The target is the putative metal-dependent hydrolase C176_11464 from Bacillales, possibly only one domain of it, and the binder is an antibody Fv, a heavy-chain and a light-chain variable domain. Structures and binding effects alike are computed by a model, not measured.

Target sequence: MMNERFPIGEFVCTEHISTEEIKSWENEIRTLPIRLKDVVNHLTDEALENTYREGSWTIRQIVHHIADSHMNAYIRFKLALTEETPTIKPYSEDKWAELPDSKLPIATSLKIIESLHERWIYLIENLTDEQLKRTFIHPDSGAVSLEKNIGIYAWHGNHHLAHIKNALK

Starting design, heavy chain then light chain: VH: QVQLQQPGAELVKPGASVKLSCKASGYSSTSKAFNWVKQRPGQGLEWIGNILKYEDIINYNEKFKRKATLTVDTSSSTAYMQLSSLTSDDSAVYYCVRLDVVNPDENYWGQGTLVTVSA VL: DIVMTQAAPSVSVTPGESVSISCRSSKSVVLGNGLIFLYWFLQRPGQSPQLLIYRASDRASGVPDRFSGSGSGTAFTLRISRVEAEDVGVYYCLQILDFPRTFGAGTKLELK

Predicted structure:
């Protein structure tokens, strides 16, 4: 009896993040574009309107949301590398999911996700441990380190991929 | 002006569940998290947890993880906390709270809901 | 969990005089860049808590200048000068650096 909203559970992060954990999360981010395409690239327009629970986003909305969410995360990542503990502006994902571009064919966001993750992983692989400890300030969470941010978005990609798979059952 | 509206009181029986609501009115462009705080009569404040609709992140105080379930309905701007298996220790005022780490003007407390657990 | 300790459960003060309320944390609530994750709240009788001080020393909007906060690291002080009847209530410190968020046990201000 899995929770429909949290099909892979909540994000869990220990106080001390190991090099092994960071490498595992990097691989999850690296492979998400391919894993996502494998699930959605053959779907009909009709199937893209499926939901994983009553009142949830459709598969189409989830794919566009992954692009929007990970674009924001990538920008925050670069802000934390180039500014001293910058404050980021959160966005309203529900309002973004209702904008007209969220009704486009998913190929547009699949291309964004692919290119974004290629640049993001290249950046992460070229950072020192000291740079990964840099932080940004989220109004709801407080200080978020870059190494924690990597874990959050590895989980977030898997979290929404599970939603898509459940919407196809 | 943002307001957090909570019902004033709930009377419930031991062993039952109750679902507390918190409706946000007014717009907050910088915060999406709802926090919940417990205060037993004559006692201090305990943070129960928060729910960030943004990113689907929920944080629980471990003490309350088996007691409370946090949800949000963004279409109605309403947060909910369900308390299960109620006992007399659950009799308290429960506040919903917006806590913003950056902007002090985005800190709002509801008026609280008094939950009384009585046979 | 970060433990927040307010050693004095109550303080009594003569109207018009000054009082200080202390709060200690079990772990620093200050980041390396100087950001301080410490709030002070006042809960007046029968009311919800109200934010007084954020970042340990900055007054929230509408809070009189007779309220001031100081401290860093693990030790913090709220000072109230020229205490008035409306200042009666319970004062709580709150850390927002880590989850779970944790409050001090509170310090009740009473008038003599």
């Amino acid at each position: 009896m899995m929770n429909e909203r949290f099909p892979i559970g909540e994000f869990v992060c220990t106080e001390h993040i190991s090099t092994e954990e960071i490498k595992s999360w990097e691989n999850e981010i690296r492979t998400l574009p391919i894993r996502l395409k494998d699930v959605v690239n053959h779907l009909t327009d009709e199937a893209l309107e499926n939901t994983y629970r009553e009142g949830s986003w459709t598969i189409r909305q989830i794919v566009h949301h992954i692009a929007d969410s990970h674009m924001n995360a990538y920008i925050r990542f670069k802000l934390a590398l180039t500014e001293e503990t910058p404050t980021i502006k959160p966005y309203s994902e529900d309002k973004w999911a209702e904008l007209p571009d969220s009704k486009l064919p998913i190929a547009t966001s699949l291309k964004i996700i692919e290119s974004l993750h290629e640049r993001w992983i290249y950046l992460i692989e070229n950072l020192t441990d000291e740079q990964l400890k840099r932080t940004f300030i989220h109004p709801d969470s407080g200080a978020v380190s870059l190494e924690k941010n990597i874990g959050i978005y590895a989980w977030h990609g898997n979290h929404h991929l599970a939603h898509i798979k459940n919407a196809l059952k | 002006q943002v307001q957090l509206q909570q019902p004033g009181a709930e009377l419930v029986k031991p062993g039952a569940s109750v679902k507390l609501s918190c409706k946000a009115s007014g717009y907050s462009s910088t915060s999406k998290a709802f926090n919940w705080v417990k205060q037993r009569p004559g006692q201090g404040l305990e943070w129960i947890g928060n729910i960030l609709k943004y990113e689907d992140i929920i944080n629980y105080n471990e003490k309350f993880k088996r007691k409370a379930t946090l949800t949000v309905d963004t279409s109605s701007s309403t947060a909910y906390m369900q308390l299960s298996s109620l006992t007399s220790d659950d009799s308290a005022v429960y506040y919903c709270v917006r806590l913003d780490v950056v902007n002090p003007d985005e800190n709002y407390w509801g008026q609280g809901t008094l939950v009384t657990v009585s046979a | 969990d970060i433990v927040m300790t307010q050693a004095a459960p109550s303080v009594s003060v003569t109207p018009g005089e000054s009082v200080s309320i202390s709060c200690r944390s079990s772990k620093s609530v200050v980041l390396g860049n100087g950001l301080i994750f410490l709030y002070w709240f006042l809960q007046r009788p029968g009311q919800s808590p109200q934010l007084l001080i954020y970042r340990a020393s900055d007054r929230a909007s509408g809070v009189p200048d007779r309220f001031s906060g100081s401290g860093s690291g693990t030790a913090f002080t709220l000072r109230i000068s020229r205490v008035e009847a409306e200042d009666v209530g319970v004062y709580y410190c709150l850390q927002i650096l880590d989850f779970p968020r944790t409050f001090g046990a509170g310090t009740k201000l009473e008038l003599k």

Residues are numbered sequentially along each chain. The starting design straddles a stretch of the target running from T135 to V144. On the heavy-chain side, V101 in CDR-H3 pairs backbone to backbone with target P139, while A33 in CDR-H1 and L52 in CDR-H2 sit against target D140. The rest of CDR-H2 reaches outward: K53 forms a salt bridge with target D94, Y54 rests on Y91, E55 hydrogen-bonds to Y153, and D56 forms a salt bridge with R5. On the light-chain side, L35 and F37 cover target I137, L31 covers A143, N33 hydrogen-bonds to T85, K27 pairs with E15, and R101 in CDR-L3 hydrogen-bonds to the backbone of D140 and S141.

Each trial below makes one edit to the best design so far, called the current lead. An edit is kept only if the prediction improves; otherwise the lead stays as it is.

The first trial makes the edit R to F at position 101 of the light chain, in CDR-L3. It is expected to hurt badly, so the starting design remains the current lead. The arginine side chain hydrogen-bonds to the backbone of target D140 and S141. With phenylalanine, the model finds no placement it trusts, so there are no new contacts to compare. A likely reason is that phenylalanine's side chain cannot form hydrogen bonds to replace those of arginine.

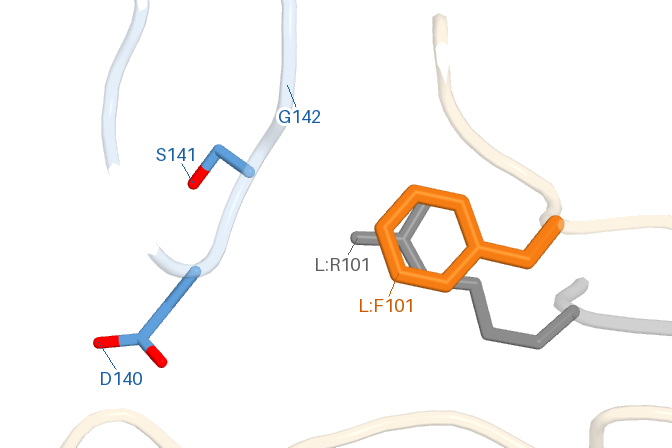
Light-chain R101 to F, with the old side chain in gray, the new one in orange and target residues D140, S141 and G142 in blue. In every panel, a dashed line is a polar contact in that particular model; the text follows the consensus of the predictions, so the two can differ.

The next trial is Y to T at position 54 of the heavy chain, in CDR-H2. It is predicted to be strongly deleterious, and the edit is dropped. In the starting design the tyrosine ring lies against target Y91. Threonine leaves the model without a dependable binding arrangement. Threonine is small and has no ring, so it probably cannot cover the same surface.

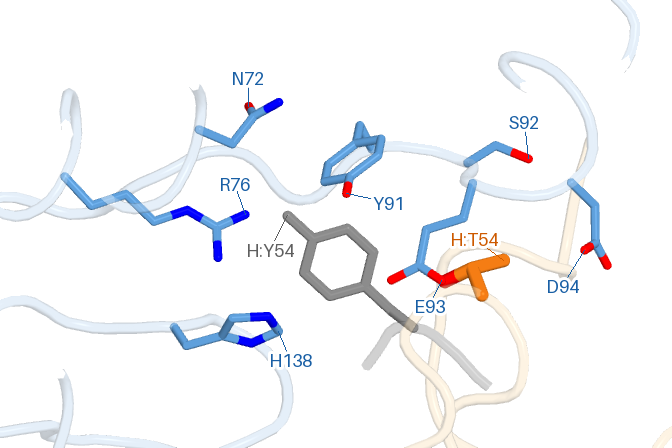
Heavy-chain Y54 to T, with target residues N72, R76, Y91, S92, E93, D94 and H138.

Now the edit is K to G at position 32 of the heavy chain, in CDR-H1. This too is computed to be highly unfavorable, and the lead is unchanged. The lysine makes only a marginal approach to target D140, yet without it the complex is no longer placed with confidence. So slight a contact does not explain so large an effect. Glycine also makes a backbone more flexible, which may unsettle the loop.

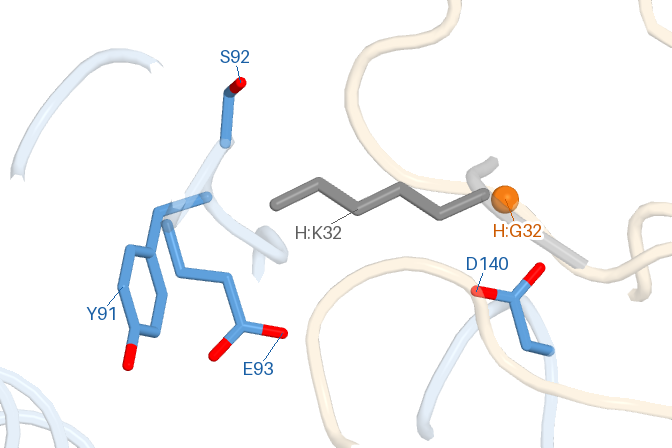
Heavy-chain K32 to G, with target residues Y91, S92, E93 and D140.

One position along CDR-H1, the edit is A to G at position 33 of the heavy chain. The result is expected to be a stronger binder, so glycine is kept and the edited design becomes the current lead. The backbone hydrogen bond to target D140 survives, although the alanine's side-chain contact with D140 goes. Nearby, the backbone of K53 gains a hydrogen bond to D140, and Y54 now hydrogen-bonds to N149 and packs against I152. In exchange, D56 loses a hydrogen bond to H159, and light-chain R101 loses its bond to the D140 backbone. Glycine's smaller size may let the heavy chain settle more closely here.

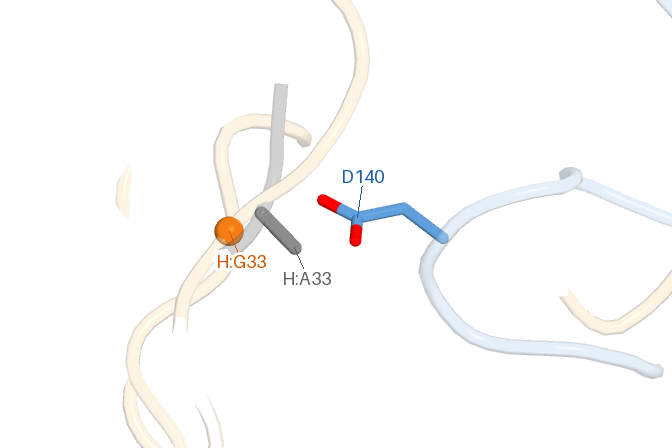
Heavy-chain A33 to G, with target residue D140.

The following trial turns to the light chain, with G to S at position 32 in CDR-L1. It is predicted to be neutral, so the current lead keeps its glycine. The glycine has no lasting contact with the target, and the serine comes only marginally near target E84. With so little touching the target before or after, a flat result is unsurprising.

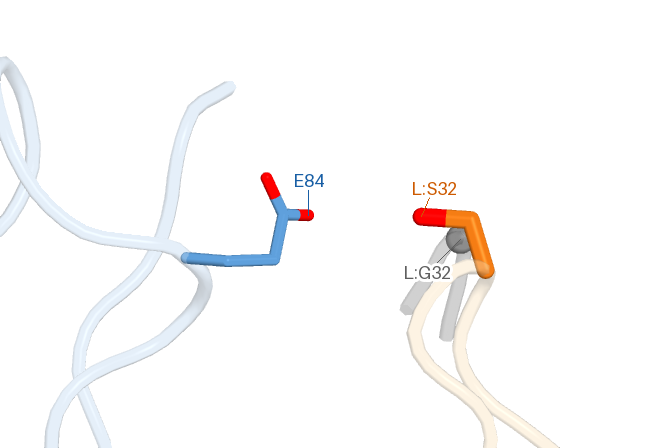
Light-chain G32 to S, with target residue E84.

In CDR-L3, the edit is F to L at position 99 of the light chain. It is expected to be a weaker binder, and phenylalanine stays. The aromatic ring packs against target S141; leucine leaves that spot and makes only a glancing approach to K148. Light-chain R101 also loses its hydrogen bond to the S141 backbone, while N33 picks up one to the backbone of E84. Leucine is smaller and lacks the flat ring, which may be why it fills the space less well.

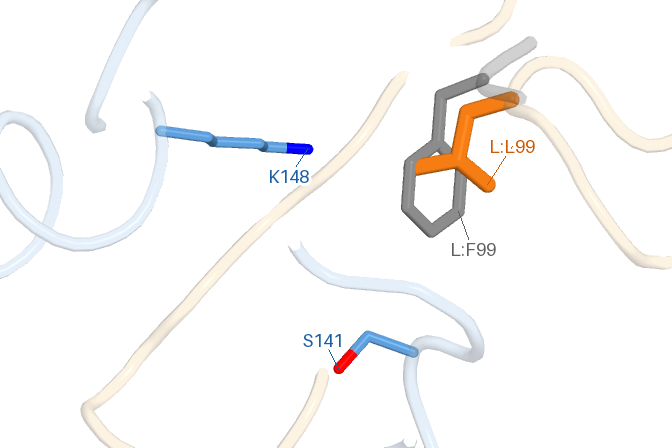
Light-chain F99 to L, with target residues S141 and K148.

The heavy chain's CDR-H1 comes next, with T to S at position 30. This edit is computed to make little difference, and threonine is retained. In the current lead the threonine lies at the fringe of target S92 and K95, whereas the serine forms a hydrogen bond to S92. D56 regains its bond to H159, but the backbone of K53 loses its bond to D140. Both side chains are small and carry a hydroxyl, so similar behavior is plausible.

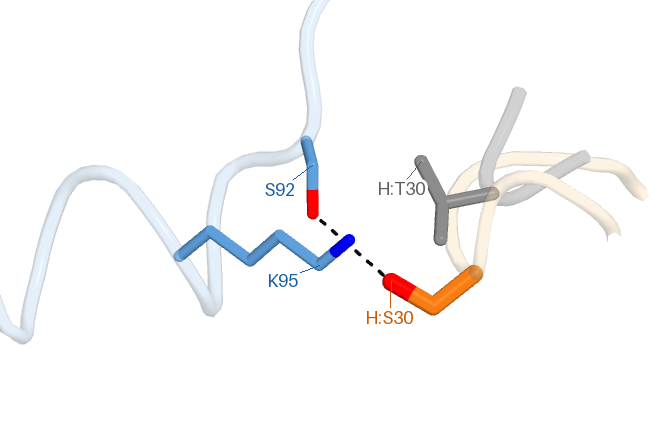
Heavy-chain T30 to S, with target residues S92 and K95.

Another trial makes the edit N to D at position 33 of the light chain, in CDR-L1. It is predicted to be harmless but no improvement, so asparagine remains. The asparagine packs on target T85 and hydrogen-bonds to it; the aspartate gives that up and lies only near the edge of E84, also acidic. Elsewhere, heavy-chain S31 gains a hydrogen bond to D140, D56 one to H159 and T74 one to D94, while the K53 backbone loses its bond to D140. These gains may offset the local loss.

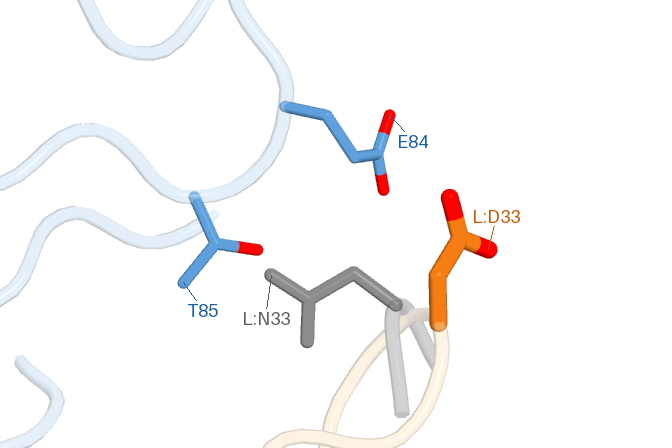
Light-chain N33 to D, with target residues E84 and T85.

At the same position 33 of the light chain, the edit is now N to R. It is expected to hurt, and the current lead is unchanged. The arginine swaps the T85 contacts for packing against target E84, and neighboring L31 gains a contact with T135. An opposite charge beside E84 might look attractive, yet it brings no predicted benefit. Arginine is much longer than asparagine, and its bulk may be hard to fit.

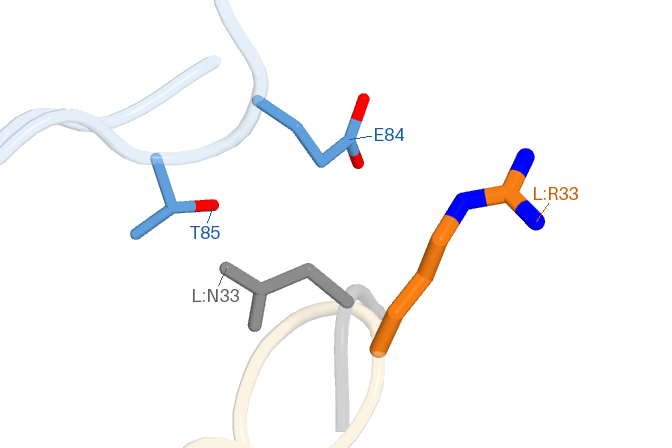
Light-chain N33 to R, with target residues E84 and T85.

Back in CDR-H2, the edit is K to Y at position 53 of the heavy chain. It is predicted to be severely harmful, so lysine stays. In the current lead the lysine's backbone hydrogen-bonds to target D140; with tyrosine, the backbone bonds to R5 instead. The surroundings shift as well: Y54 loses its contacts with H138 and N149 and moves onto E93, and L52 leaves S141. Tyrosine also removes a positive charge from a region containing the acidic residues E93 and D94, which may contribute.

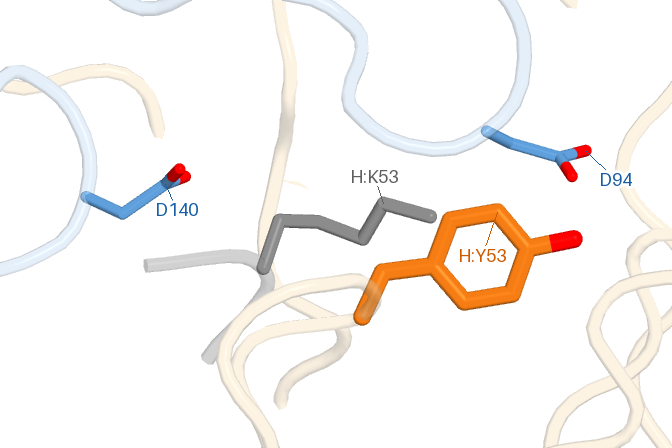
Heavy-chain K53 to Y, with target residues D94 and D140.

Three positions on, the edit is D to N at position 56 of the heavy chain. This is computed to be unfavorable, and aspartate is kept. The aspartate forms a salt bridge with target R5 and packs on F6. The asparagine, nearly the same size, comes only loosely near F6 and E93. Light-chain R101 regains a hydrogen bond to the D140 backbone, but that does not rescue the prediction. The simplest reading is that the lost negative charge matters opposite R5.

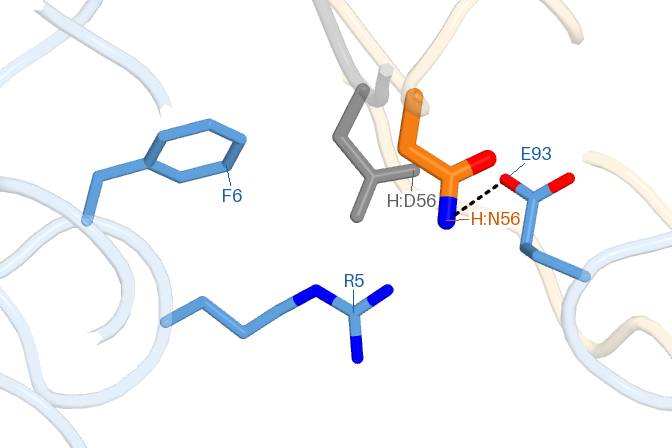
Heavy-chain D56 to N, with target residues R5, F6 and E93.

Also in CDR-H2, the edit is L to K at position 52 of the heavy chain. It is expected to be a far weaker binder, and the lead does not change. The leucine packs against target D140 and S141. Once lysine takes its place, the model cannot position the two partners reliably. A positive charge near D140 could sound appealing, but a long charged chain is probably a poor substitute for a compact greasy one in this packed spot.

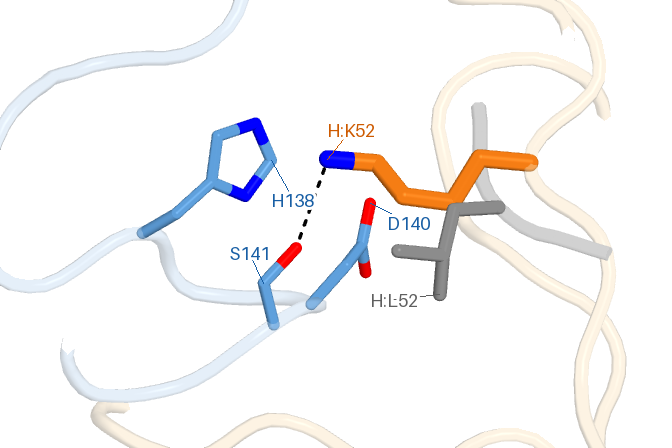
Heavy-chain L52 to K, with target residues H138, D140 and S141.

Light-chain position 33 is tried again, this time with N to S. The edit is predicted to be deleterious, so asparagine holds its place. The serine loses both the hydrogen bond to target T85 and the packing there, keeping only a faint approach to E84 and T85. Serine's shorter side chain may simply not reach. The lost bond cannot be the whole story, because aspartate loses it too and is predicted to cost nothing.

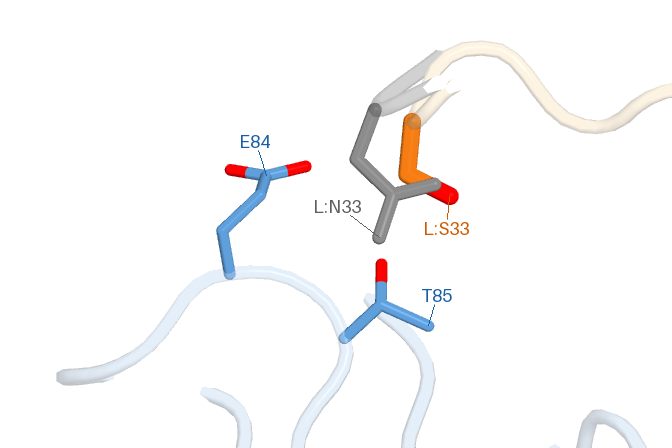
Light-chain N33 to S, with target residues E84 and T85.

Heavy-chain position 54 also returns, now with Y to H. The change is computed to be neutral, and the current lead keeps tyrosine. The tyrosine packs on target H138 and I152 and hydrogen-bonds to N149; the histidine retains only the packing on H138. Around it, D56 gains a hydrogen bond to H159 and I57 moves from I152 to W155, while the K53 backbone loses its bond to D140. Histidine is also aromatic, which may be why it is tolerated where threonine is not.

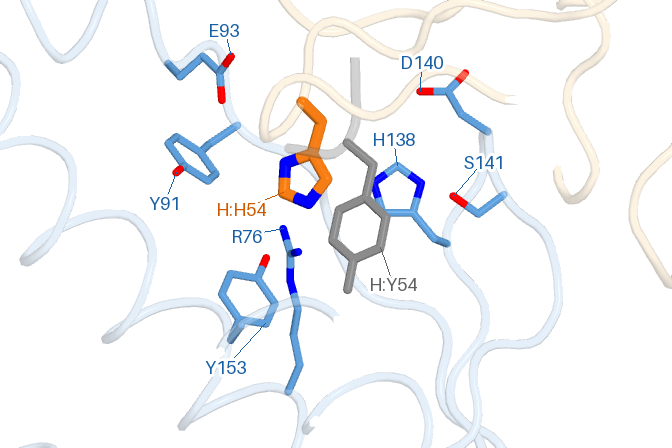
Heavy-chain Y54 to H, with target residues R76, Y91, E93, H138, D140, S141 and Y153.

In CDR-H1, the edit is S to Y at position 31 of the heavy chain. It is expected neither to help nor to hurt, so serine stays. Both side chains pack against target P90. With tyrosine, the K53 backbone loses its bond to D140 and Y54 loses its contact with I152. The larger aromatic ring appears to add no new contact that would repay its size.

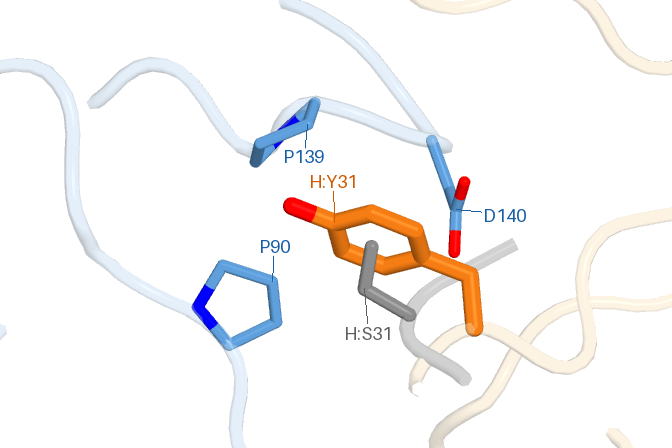
Heavy-chain S31 to Y, with target residues P90, P139 and D140.

The light chain's CDR-L3 is next, with I to L at position 96. This edit is predicted to be beneficial, so leucine is kept and joins heavy-chain G33 in the current lead. Neither side chain has a steady contact with the target. Elsewhere, heavy-chain D56 gains a hydrogen bond to H159, while the K53 backbone loses its bond to D140 and V102 its packing on P139. These mixed changes do not clearly explain the gain; a subtle effect of leucine's different shape within the antibody is possible.

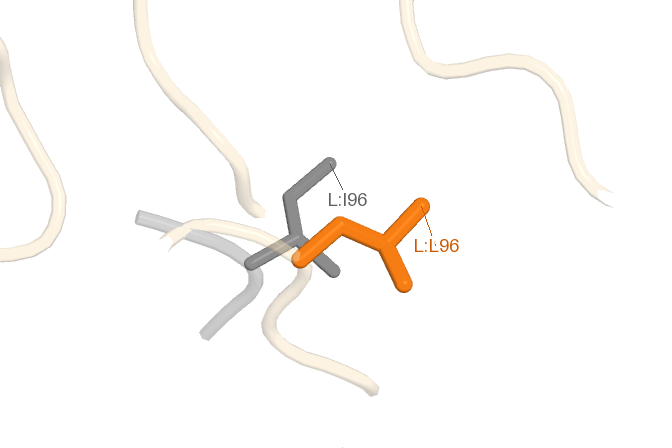
Light-chain I96 to L, with no target residue close enough to be drawn.

Heavy-chain position 56 is then revisited, with D to E. The edit is expected to hurt, and aspartate remains. The glutamate keeps the salt bridge with target R5 but loses the packing on F6 and the hydrogen bond to H159. It also moves away from the like-charged E93, which ought to help but is not enough. Nearby, the E55 backbone loses its bond to E93 and T74 its packing on D94. Glutamate's extra length probably fits this pocket less well.

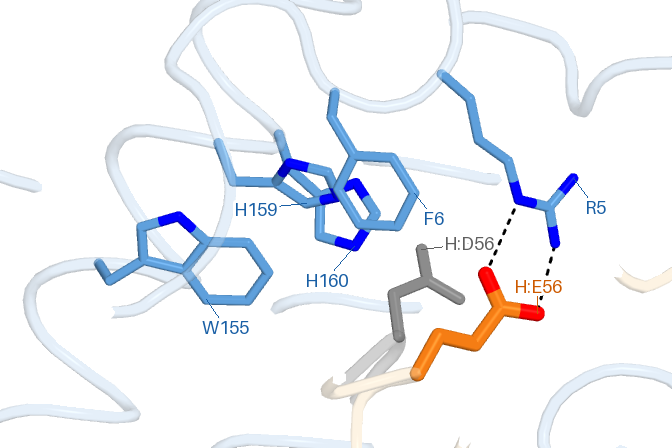
Heavy-chain D56 to E, with target residues R5, F6, W155, H159 and H160.

The best design overall therefore carries two edits, A to G at position 33 of the heavy chain and I to L at position 96 of the light chain. Together they are predicted to make a far stronger binder than the starting design, though the model is only moderately confident in the interface, and whether the antibody really binds is unknown.

Final design, heavy chain then light chain: VH: QVQLQQPGAELVKPGASVKLSCKASGYSSTSKGFNWVKQRPGQGLEWIGNILKYEDIINYNEKFKRKATLTVDTSSSTAYMQLSSLTSDDSAVYYCVRLDVVNPDENYWGQGTLVTVSA VL: DIVMTQAAPSVSVTPGESVSISCRSSKSVVLGNGLIFLYWFLQRPGQSPQLLIYRASDRASGVPDRFSGSGSGTAFTLRISRVEAEDVGVYYCLQLLDFPRTFGAGTKLELK

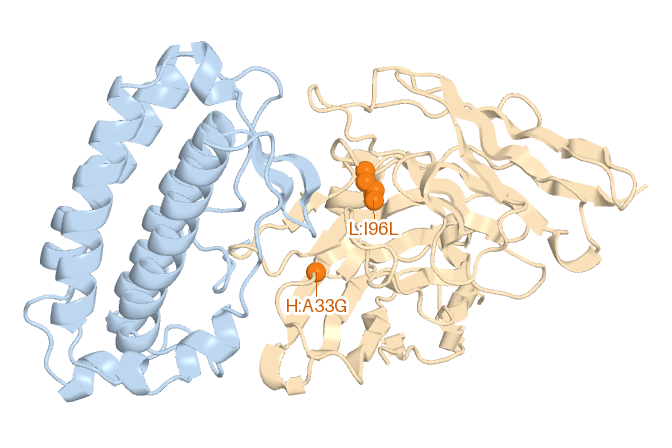
The whole final complex, with the target in pale blue, the binder in pale orange and the side chains that differ from the start as orange spheres.

What the predictions favor for this target is a heavy-chain CDR-H2 that matches each neighbor closely. Position 52 wants a compact greasy side chain against target D140 and S141, not a long charged one. Position 53 favors lysine over tyrosine. Position 54 wants an aromatic ring near H138, with tyrosine or histidine acceptable and threonine not. Position 56 wants aspartate: it needs both the negative charge facing R5 and the short length that also reaches F6 and H159.

In CDR-H1, the smallest residue is favored at position 33 beside D140, and lysine is worth keeping at position 32, though its contacts do not show why. Positions 30 and 31 tolerate the edits tried.

On the light chain, position 101 favors arginine, which hydrogen-bonds to the target's backbone around S141, and position 99 favors phenylalanine over leucine. Position 33 accepts asparagine or aspartate near T85 and E84, but not serine or arginine. Leucine at position 96 is favored for reasons the contacts leave open. Heavy-chain V101 on P139 and light-chain L35 and F37 on I137 persist in the final model; they were not varied, so their importance is only suggested. The main things to avoid are losing hydrogen-bonding or aromatic side chains where they meet the target, and assuming that an added charge or extra bulk will help.